The target was tumor susceptibility gene 101 protein-like, from Otomorpha.

Target sequence: MTVTSIGFVKKVLPKTYHHRKRLLSEVMVVMSHYKYLEPVMDRFVFNNGTAKDLLSLVGTVTVLYQGRLYNIPLCLWLDESFPRTAPICFVKPTKEMMIVPSTHVNSDGQIMLPYLEEWRHSQCDLHSLIQVLMSIFGEAPPLVMRPVSEEEPMKHFHACSVENNCSHMTVWREDGLPFQGKNETIC

Starting minibinder sequence: SKVPPENIFFFELEDGVIFLFIRAPGVTKARARRIVDRVAASFPGLRAVVSDEEDEDPDWFLVEVPRADGAKKPFSEEEFARIHRRFVEAFSQ

Co-folded model of the target and the binder:
Amino acid sequence: MTVTSIGFVKKVLPKTYHHRKRLLSEVMVVMSHYKYLEPVMDRFVFNNGTAKDLLSLVGTVTVLYQGRLYNIPLCLWLDESFPRTAPICFVKPTKEMMIVPSTHVNSDGQIMLPYLEEWRHSQCDLHSLIQVLMSIFGEAPPLVMRPVSEEEPMKHFHACSVENNCSHMTVWREDGLPFQGKNETIC
Amino acid sequence: SKVPPENIFFFELEDGVIFLFIRAPGVTKARARRIVDRVAASFPGLRAVVSDEEDEDPDWFLVEVPRADGAKKPFSEEEFARIHRRFVEAFSQ
């Protein structure tokens, strides 16, 4: 069991974050509405090879697709200038999942939306962003299950399944979600 | 300056501790502390601490509102609603 409190987030959040009070408020709003997302400090590696320790919101959100509930694994990275900069958002497939590339999700799992491209700190926030994500992914899920292979003894973690009810899974617990292209995700 | 209710966020993320985040343009930290202290004084079972944390947003305030005795007993819906209403009223002046 992991219990995350505002005191814990304040302790781990680097002083290099410029808008700490607003960020904490938004993280608490997210935690109050999305019980399977949690704040995690982790190393983010940019495409140019530089790295920063950044706060992320990691876990799953539940969407309704064709009458069934699905848990969509996500990772939302908050740069040190958040909310002046938009979150950097990814879907995080397990080994049993494949990304469905689209105009909204590239082959690396990065999420690209007008809401993110037109991000304005005075009008946008994390809660609204997650609602937009759930709406879009409820109409067209970004992940599908890989075909079953009887010759691949897979690590048996059932942290996330497109077809499973979220109330029946500890989506996050045993799954180290990798970045696409071999970037590391730390849980 | 009046603070609209939509700028005031209340959460009980730990049993017996309310976290209050307020966006209050034009309100100084000293004024925010006076308002918070006045509201807390009307609830003998509460304490309130305005964060001393500085960042680039002087318009945002963080307040922790624990039970005065430190008990980790959740607030009832009625208690929470009364506390919420009083803070909203106080910042709306």
């Amino acid at each position: 069991m992991t219990v995350t409190s505002i005191g814990f987030v304040k302790k781990v959040l680097p002083k290099t974050y410029h808008h700490r009070k607003r960020l904490l408020s938004e993280v608490m709003v997210v935690m109050s509405h999305y019980k399977y997302l949690e704040p995690v400090m982790d190393r983010f590696v940019f495409n140019n090879g530089t790295a920063k320790d950044l706060l992320s919101l990691v876990g799953t959100v539940t969407v309704l697709y064709q009458g069934r509930l699905y848990n969509i694994p996500l990772c939302l990275w908050l740069d040190e200038s958040f909310p002046r900069t938009a979150p950097i958002c990814f879907v995080k497939p397990t080994k049993e999942m494949m990304i469905v590339p689209s105009t909204h999700v590239n082959s690396d799992g990065q999420i690209m939306l007008p809401y993110l491209e037109e991000w304005r700190h005075s009008q946008c926030d994390l809660h609204s962003l997650i609602q937009v994500l759930m709406s879009i992914f409820g109409e067209a899920p970004p992940l599908v299950m890989r075909p079953v292979s009887e010759e691949e003894p897979m690590k048996h973690f059932h942290a996330c399944s497109v077809e499973n009810n979220c109330s029946h899974m500890t989506v996050w617990r045993e799954d180290g979600l990798p970045f696409q292209g071999k970037n590391e995700t730390i849980c | 300056s009046k603070v609209p209710p939509e700028n005031i966020f209340f959460f009980e993320l730990e049993d017996g501790v309310i976290f209050l985040f307020i966006r209050a343009p034009g309100v100084t930290k000293a004024r925010a502390r006076r308002i918070v202290d006045r509201v807390a004084a009307s609830f003998p079972g509460l304490r309130a601490v305005v964060s001393d944390e500085e960042d680039e947003d002087p318009d945002w305030f963080l307040v922790e509102v624990p039970r005065a005795d430190g008990a980790k007993k959740p607030f009832s819906e009625e208690e929470f609603a009364r506390i919420h209403r009083r803070f909203v009223e106080a910042f709306s002046q």

All structures and binding outcomes here are computed predictions, with no affinity measurements behind them.

The first design carried L62F, and predicted binding was reduced. Leu62, in the binder's fourth strand, had rested against target Lys10. With phenylalanine there, the binder could not be placed reliably, so crowding by the larger ring was only a possible explanation. The starting sequence remained the template.

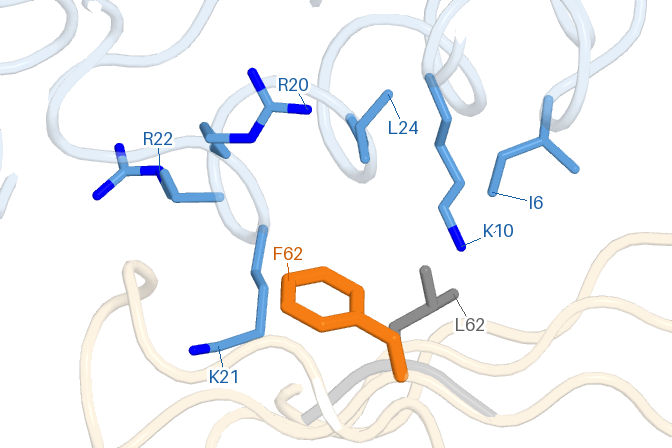
L62F overlaid on the earlier pose near target Lys10, Lys21 and Leu24, with the old side chain gray, the new one orange and target residues blue. Throughout, dashed lines are the polar contacts of just the one model drawn; some don't hold up in repeat predictions, and the text doesn't count them.

E14V/F21R/F61V came out behind in the prediction and was dropped. Binder Glu14 had hydrogen-bonded to target Ser5, Phe21 had covered target Ile6, Leu24, Ser25 and Met28, and Phe61 had only grazed target Lys21. No dependable pose emerged. Placing a charged arginine against a largely nonpolar patch may have been costly, but its effect was not isolated.

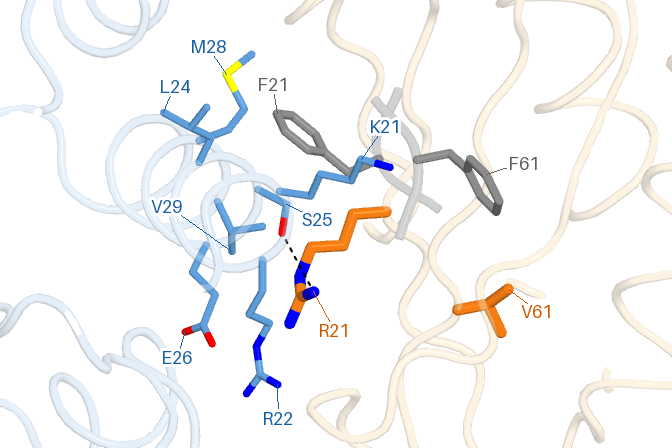
F21R and F61V, with target residues including Lys21, Leu24, Ser25 and Met28.

With L13E/E56L/W60E, predicted affinity fell sharply, and the template was retained. Binder Leu13 had touched target Met28, Glu56 had hydrogen-bonded to target His18, and Trp60 had lain across target Lys21, Arg22 and Ser25. The new binding arrangement was uncertain, although exchanging two hydrophobic side chains for carboxylates plausibly removed useful packing.

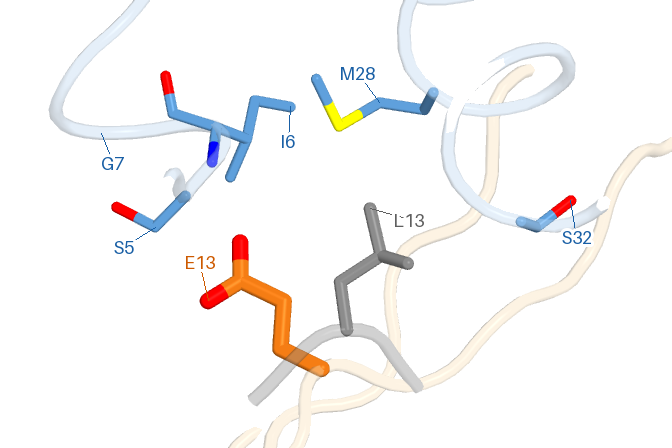
L13E overlaid on the earlier pose, near target Ile6, Met28 and Ser32.

F21S/W60L was superior by the score and became the template. Binder Ser21 replaced the ring's broad packing with a hydrogen bond to target Ser25. Leu60 kept the backbone hydrogen bond to target Lys21 and still packed against Lys21 and Arg22. The binder shifted, bringing its Phe19 onto target Ser25 and Met28 and breaking the salt bridge between its Glu64 and target Lys10. Less bulk may have let the strands settle better against the helix, though neither mutation could be credited alone.

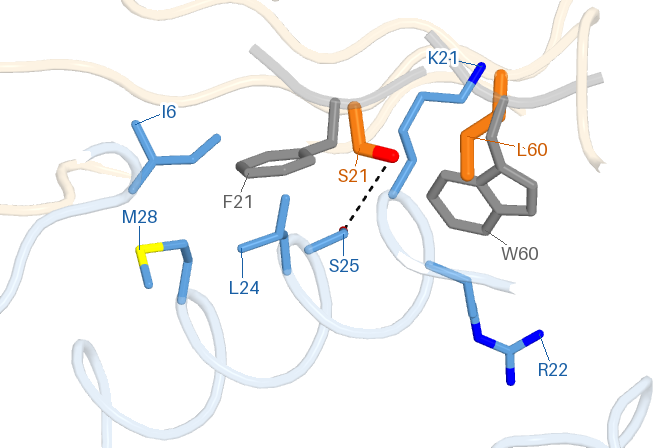
W60L and F21S, with target residues including Lys21, Arg22, Ser25 and Met28.

F9V/V17T/F19L greatly improved predicted binding and was carried forward. Binder Phe9 had lacked a stable contact in the template, whereas Val9 met target Met28, Val29 and Ser32. Leu19 exchanged target Ile6 and Ser25 for Lys10 and Leu24 while keeping Met28. Position 17 made no lasting contact before or after. The pose moved again, and binder Phe11 reached target Ile6 and Met31, suggesting that smaller aliphatic neighbors helped this ring seat itself.

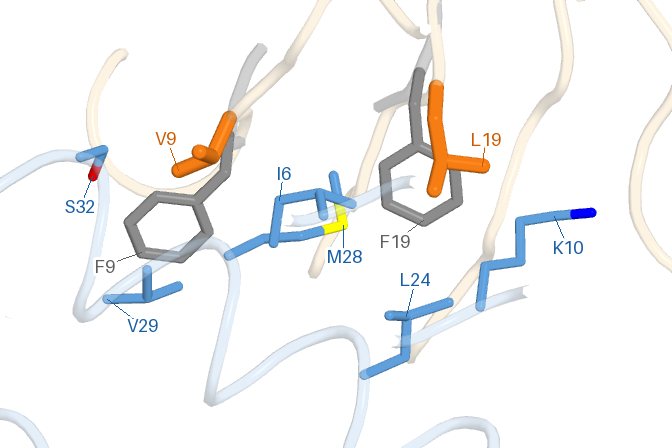
F19L and F9V, with the old binder overlaid on the new pose, near target Leu24, Met28, Val29 and Ser32.

F11Y was predicted to be harmful and was not kept. Binder Tyr11 still touched target Ile6, Met28 and Met31 but lost Ser32. The added hydroxyl probably suited these mostly hydrophobic surroundings poorly, since burying a polar group without a partner costs energy.

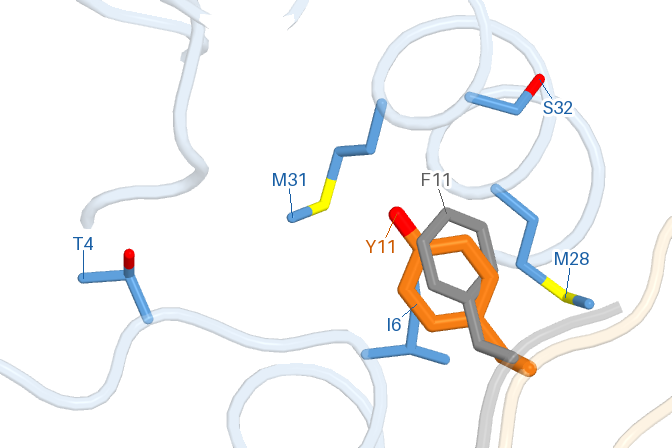
F11Y among target Thr4, Ile6, Met28, Met31 and Ser32.

The E14R design was inferior to the template by the score. Binder Glu14 had leaned on target Val3, and Arg14 leaned on Thr4 instead. The charge reversal may have mattered, but this small change in contacts did not explain the result.

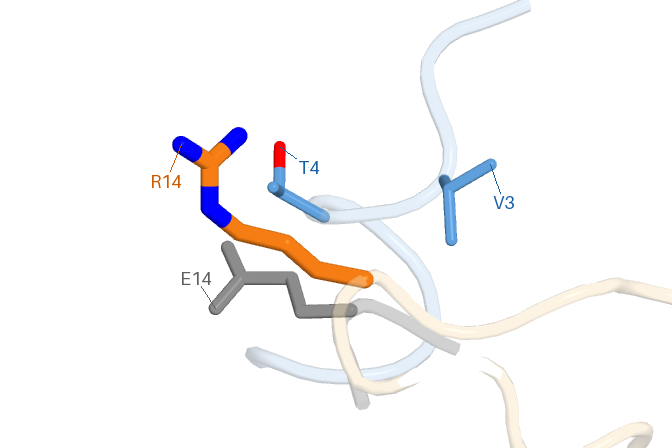
E14R beside target Val3 and Thr4.

E12Y/L60A came out far behind the template in the prediction. Binder Tyr12 reached target Met1 and Val3, where glutamate had made no consistent contact. Ala60 retained the backbone hydrogen bond to target Lys21 but gave up leucine's packing against Lys21, Arg22 and Ser25. Binder Asp57 also lost its backbone bond to that lysine, and binder Leu19 left target Leu24. Shortening residue 60 was a plausible cause, although it was not tested separately.

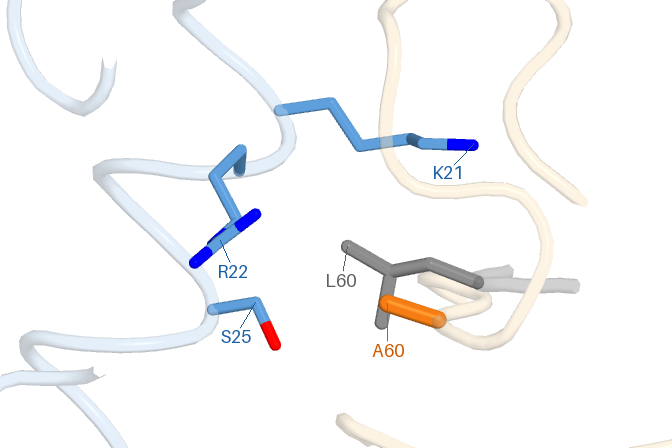
L60A beside target Lys21, Arg22 and Ser25.

With D15P, predicted affinity rose, and this design became the template. Asp15, in a binder loop, had made no persistent contact, and Pro15 only brushed target Thr2. Nearby, however, binder Leu13 gained a backbone hydrogen bond to target Thr4 and packed against target Lys10, which binder Leu19 released. Proline restricts backbone rotation, so it may have acted indirectly by positioning the adjoining strand.

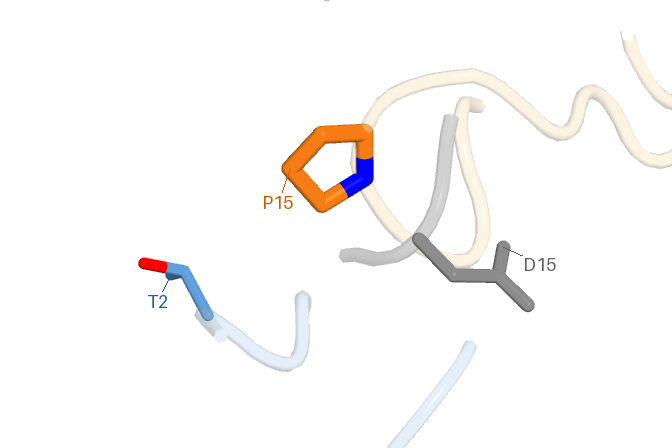
D15P beside target Thr2.

F10M was predicted to be helpful and joined the template. Binder Phe10 had scarcely reached target Met28, and Met10 had no stable contact with the target. The interface contacts therefore offered no explanation for the gain.

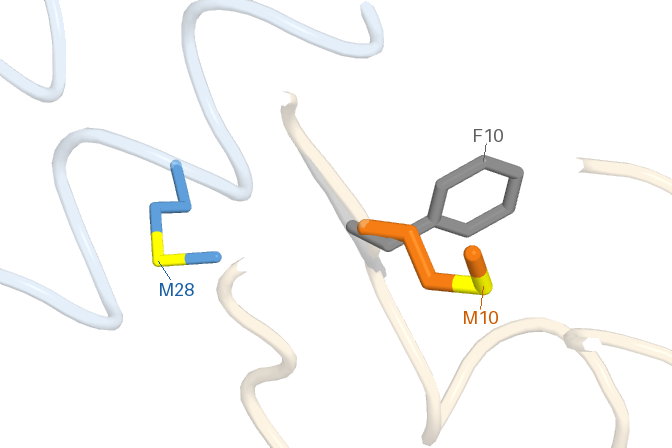
F10M near target Met28.

For F11N/L13F/L60Y, predicted binding was reduced, and the template stood. Binder Asn11 hydrogen-bonded to target Ser32 but lost Met31. Phe13 moved its backbone bond from target Thr4 to Ser5 and exchanged Ile6 for Gly7, while Tyr60 kept leucine's partners. In the shifted pose, binder Glu53 gained a salt bridge with target Arg20, but binder Glu12 lost its backbone bond to target Thr4. The new polar contacts apparently did not repay the disturbed packing and strand position.

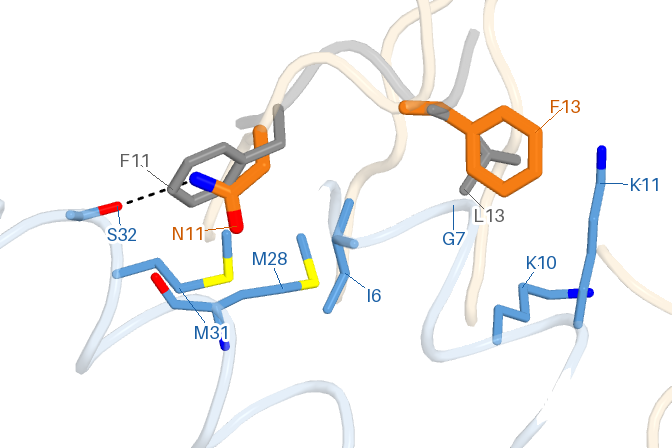
L13F and F11N, with target residues including Ile6, Gly7, Lys10, Met28 and Ser32.

E12T left predicted binding essentially unchanged and was not adopted. Binder Thr12 preserved the backbone hydrogen bond to target Thr4 and added packing there, while binder Leu60 lost touch with target Arg22. A bond made through the main chain can survive a side-chain exchange, which probably accounted for the tolerance.

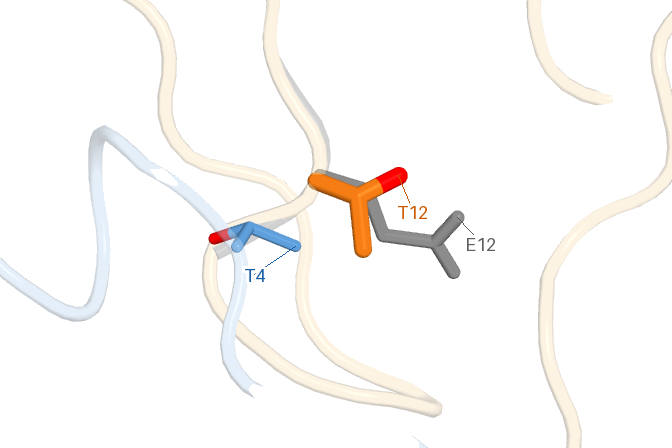
E12T beside target Thr4.

V9L/E54Y was far inferior by the score and was discarded. Binder Leu9 kept valine's contact with target Met28 and added Val29. In the binder's loop, Glu54 had grazed target Lys21, Tyr54 found no steady partner, and Asp57 lost its backbone bond to that lysine. Either extra bulk at position 9 or a disturbed loop could have been responsible, so an added contact was no guarantee of a better fit.

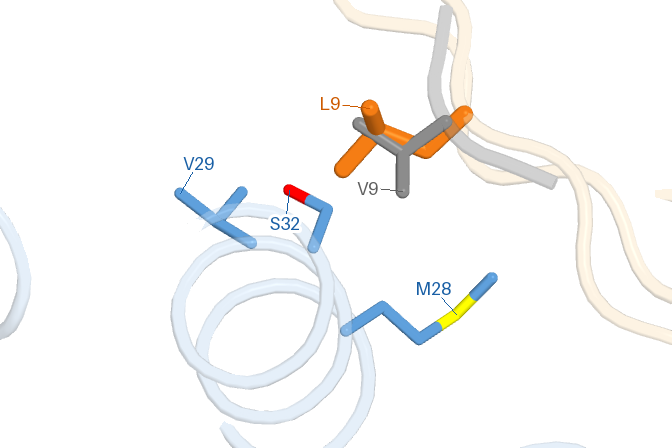
V9L near target Met28, Val29 and Ser32.

Predicted affinity fell steeply with V9M/L13H, leaving the template in place. Binder Val9 had sat against target Met28, whereas the longer Met9 only skimmed Met28, Val29 and Ser32. His13 kept leucine's contacts and added target Gly7, but neighboring Glu12 lost its backbone bond to target Thr4. Both longer replacements for Val9 had now fared poorly, hinting at a preference for a compact residue, although each came with another mutation.

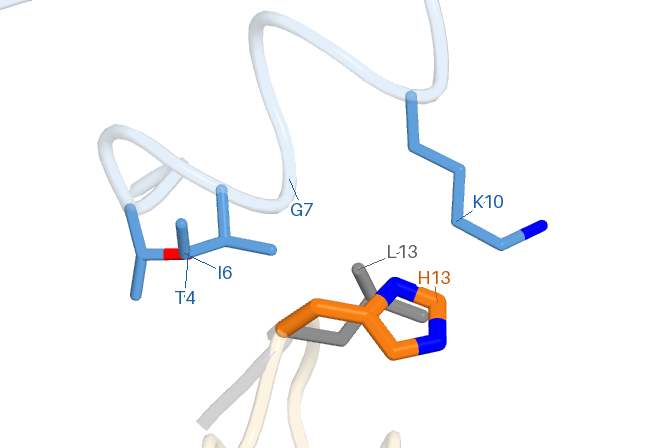
L13H among target Thr4, Ile6, Gly7 and Lys10.

The reversion L19F was predicted to be very harmful and was rejected. Binder Leu19 had fitted against target Leu24 and Met28, while Phe19 touched Ile6 and Met28. The pose shifted: binder Val9 left target Met28, and binder Phe11 lost target Ile6 and Met31 while gaining Val29. This single mutation isolated the value of leucine in this template and suggested that the larger ring displaced its neighbors from their preferred sites.

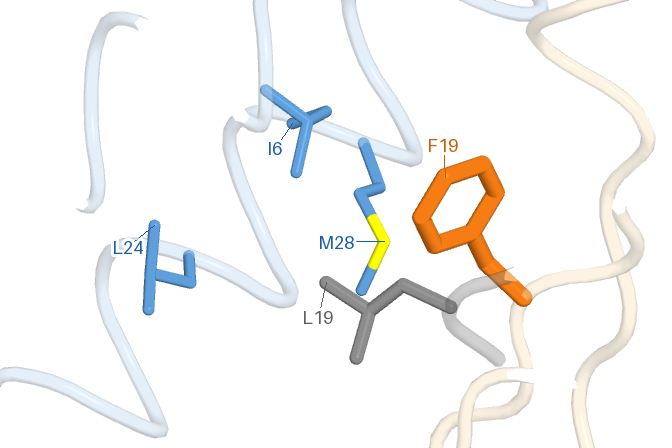
L19F among target Ile6, Leu24 and Met28.

The best design overall was F9V/F10M/D15P/V17T/F19L/F21S/W60L, which came out far ahead of the start in the prediction and had a confidently modelled interface.

Final sequence: SKVPPENIVMFELEPGTILLSIRAPGVTKARARRIVDRVAASFPGLRAVVSDEEDEDPDLFLVEVPRADGAKKPFSEEEFARIHRRFVEAFSQ

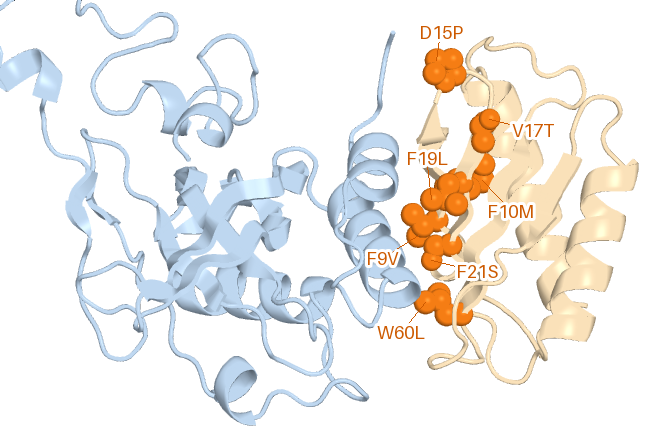
The final complex, with the target pale blue, the binder pale orange and side chains that differ from the start as orange spheres.

Against this target, the predictions favored a closely fitted hydrophobic face on the binder's strands. Phe11 covered target Ile6, Met28, Met31 and Ser32, accompanied by compact Val9 on target Met28, Leu19 on target Leu24 and Met28, and Leu13 on target Ile6 and Lys10. Leucines at binder positions 60 and 62 packed around target Lys21, and a small, polar Ser21 hydrogen-bonded to target Ser25.

Polar contacts bordered this face. Binder residues 12 and 13 made backbone bonds to target Thr4, as did 57 and 60 to target Lys21. Binder Glu56 hydrogen-bonded to target His19, while binder Asp57 and Glu64 formed salt bridges with target Arg22 and Lys10, respectively. Pro15 and Met10 were favored in the binder despite little direct contact.

The predictions disfavored phenylalanine at binder positions 19 and 62, tyrosine at 11 and arginine at 14. Less certainly, because the mutations came in groups, they also argued against longer side chains at 9, polar replacements at 13, asparagine at 11, arginine at 21, and alanine or glutamate at 60.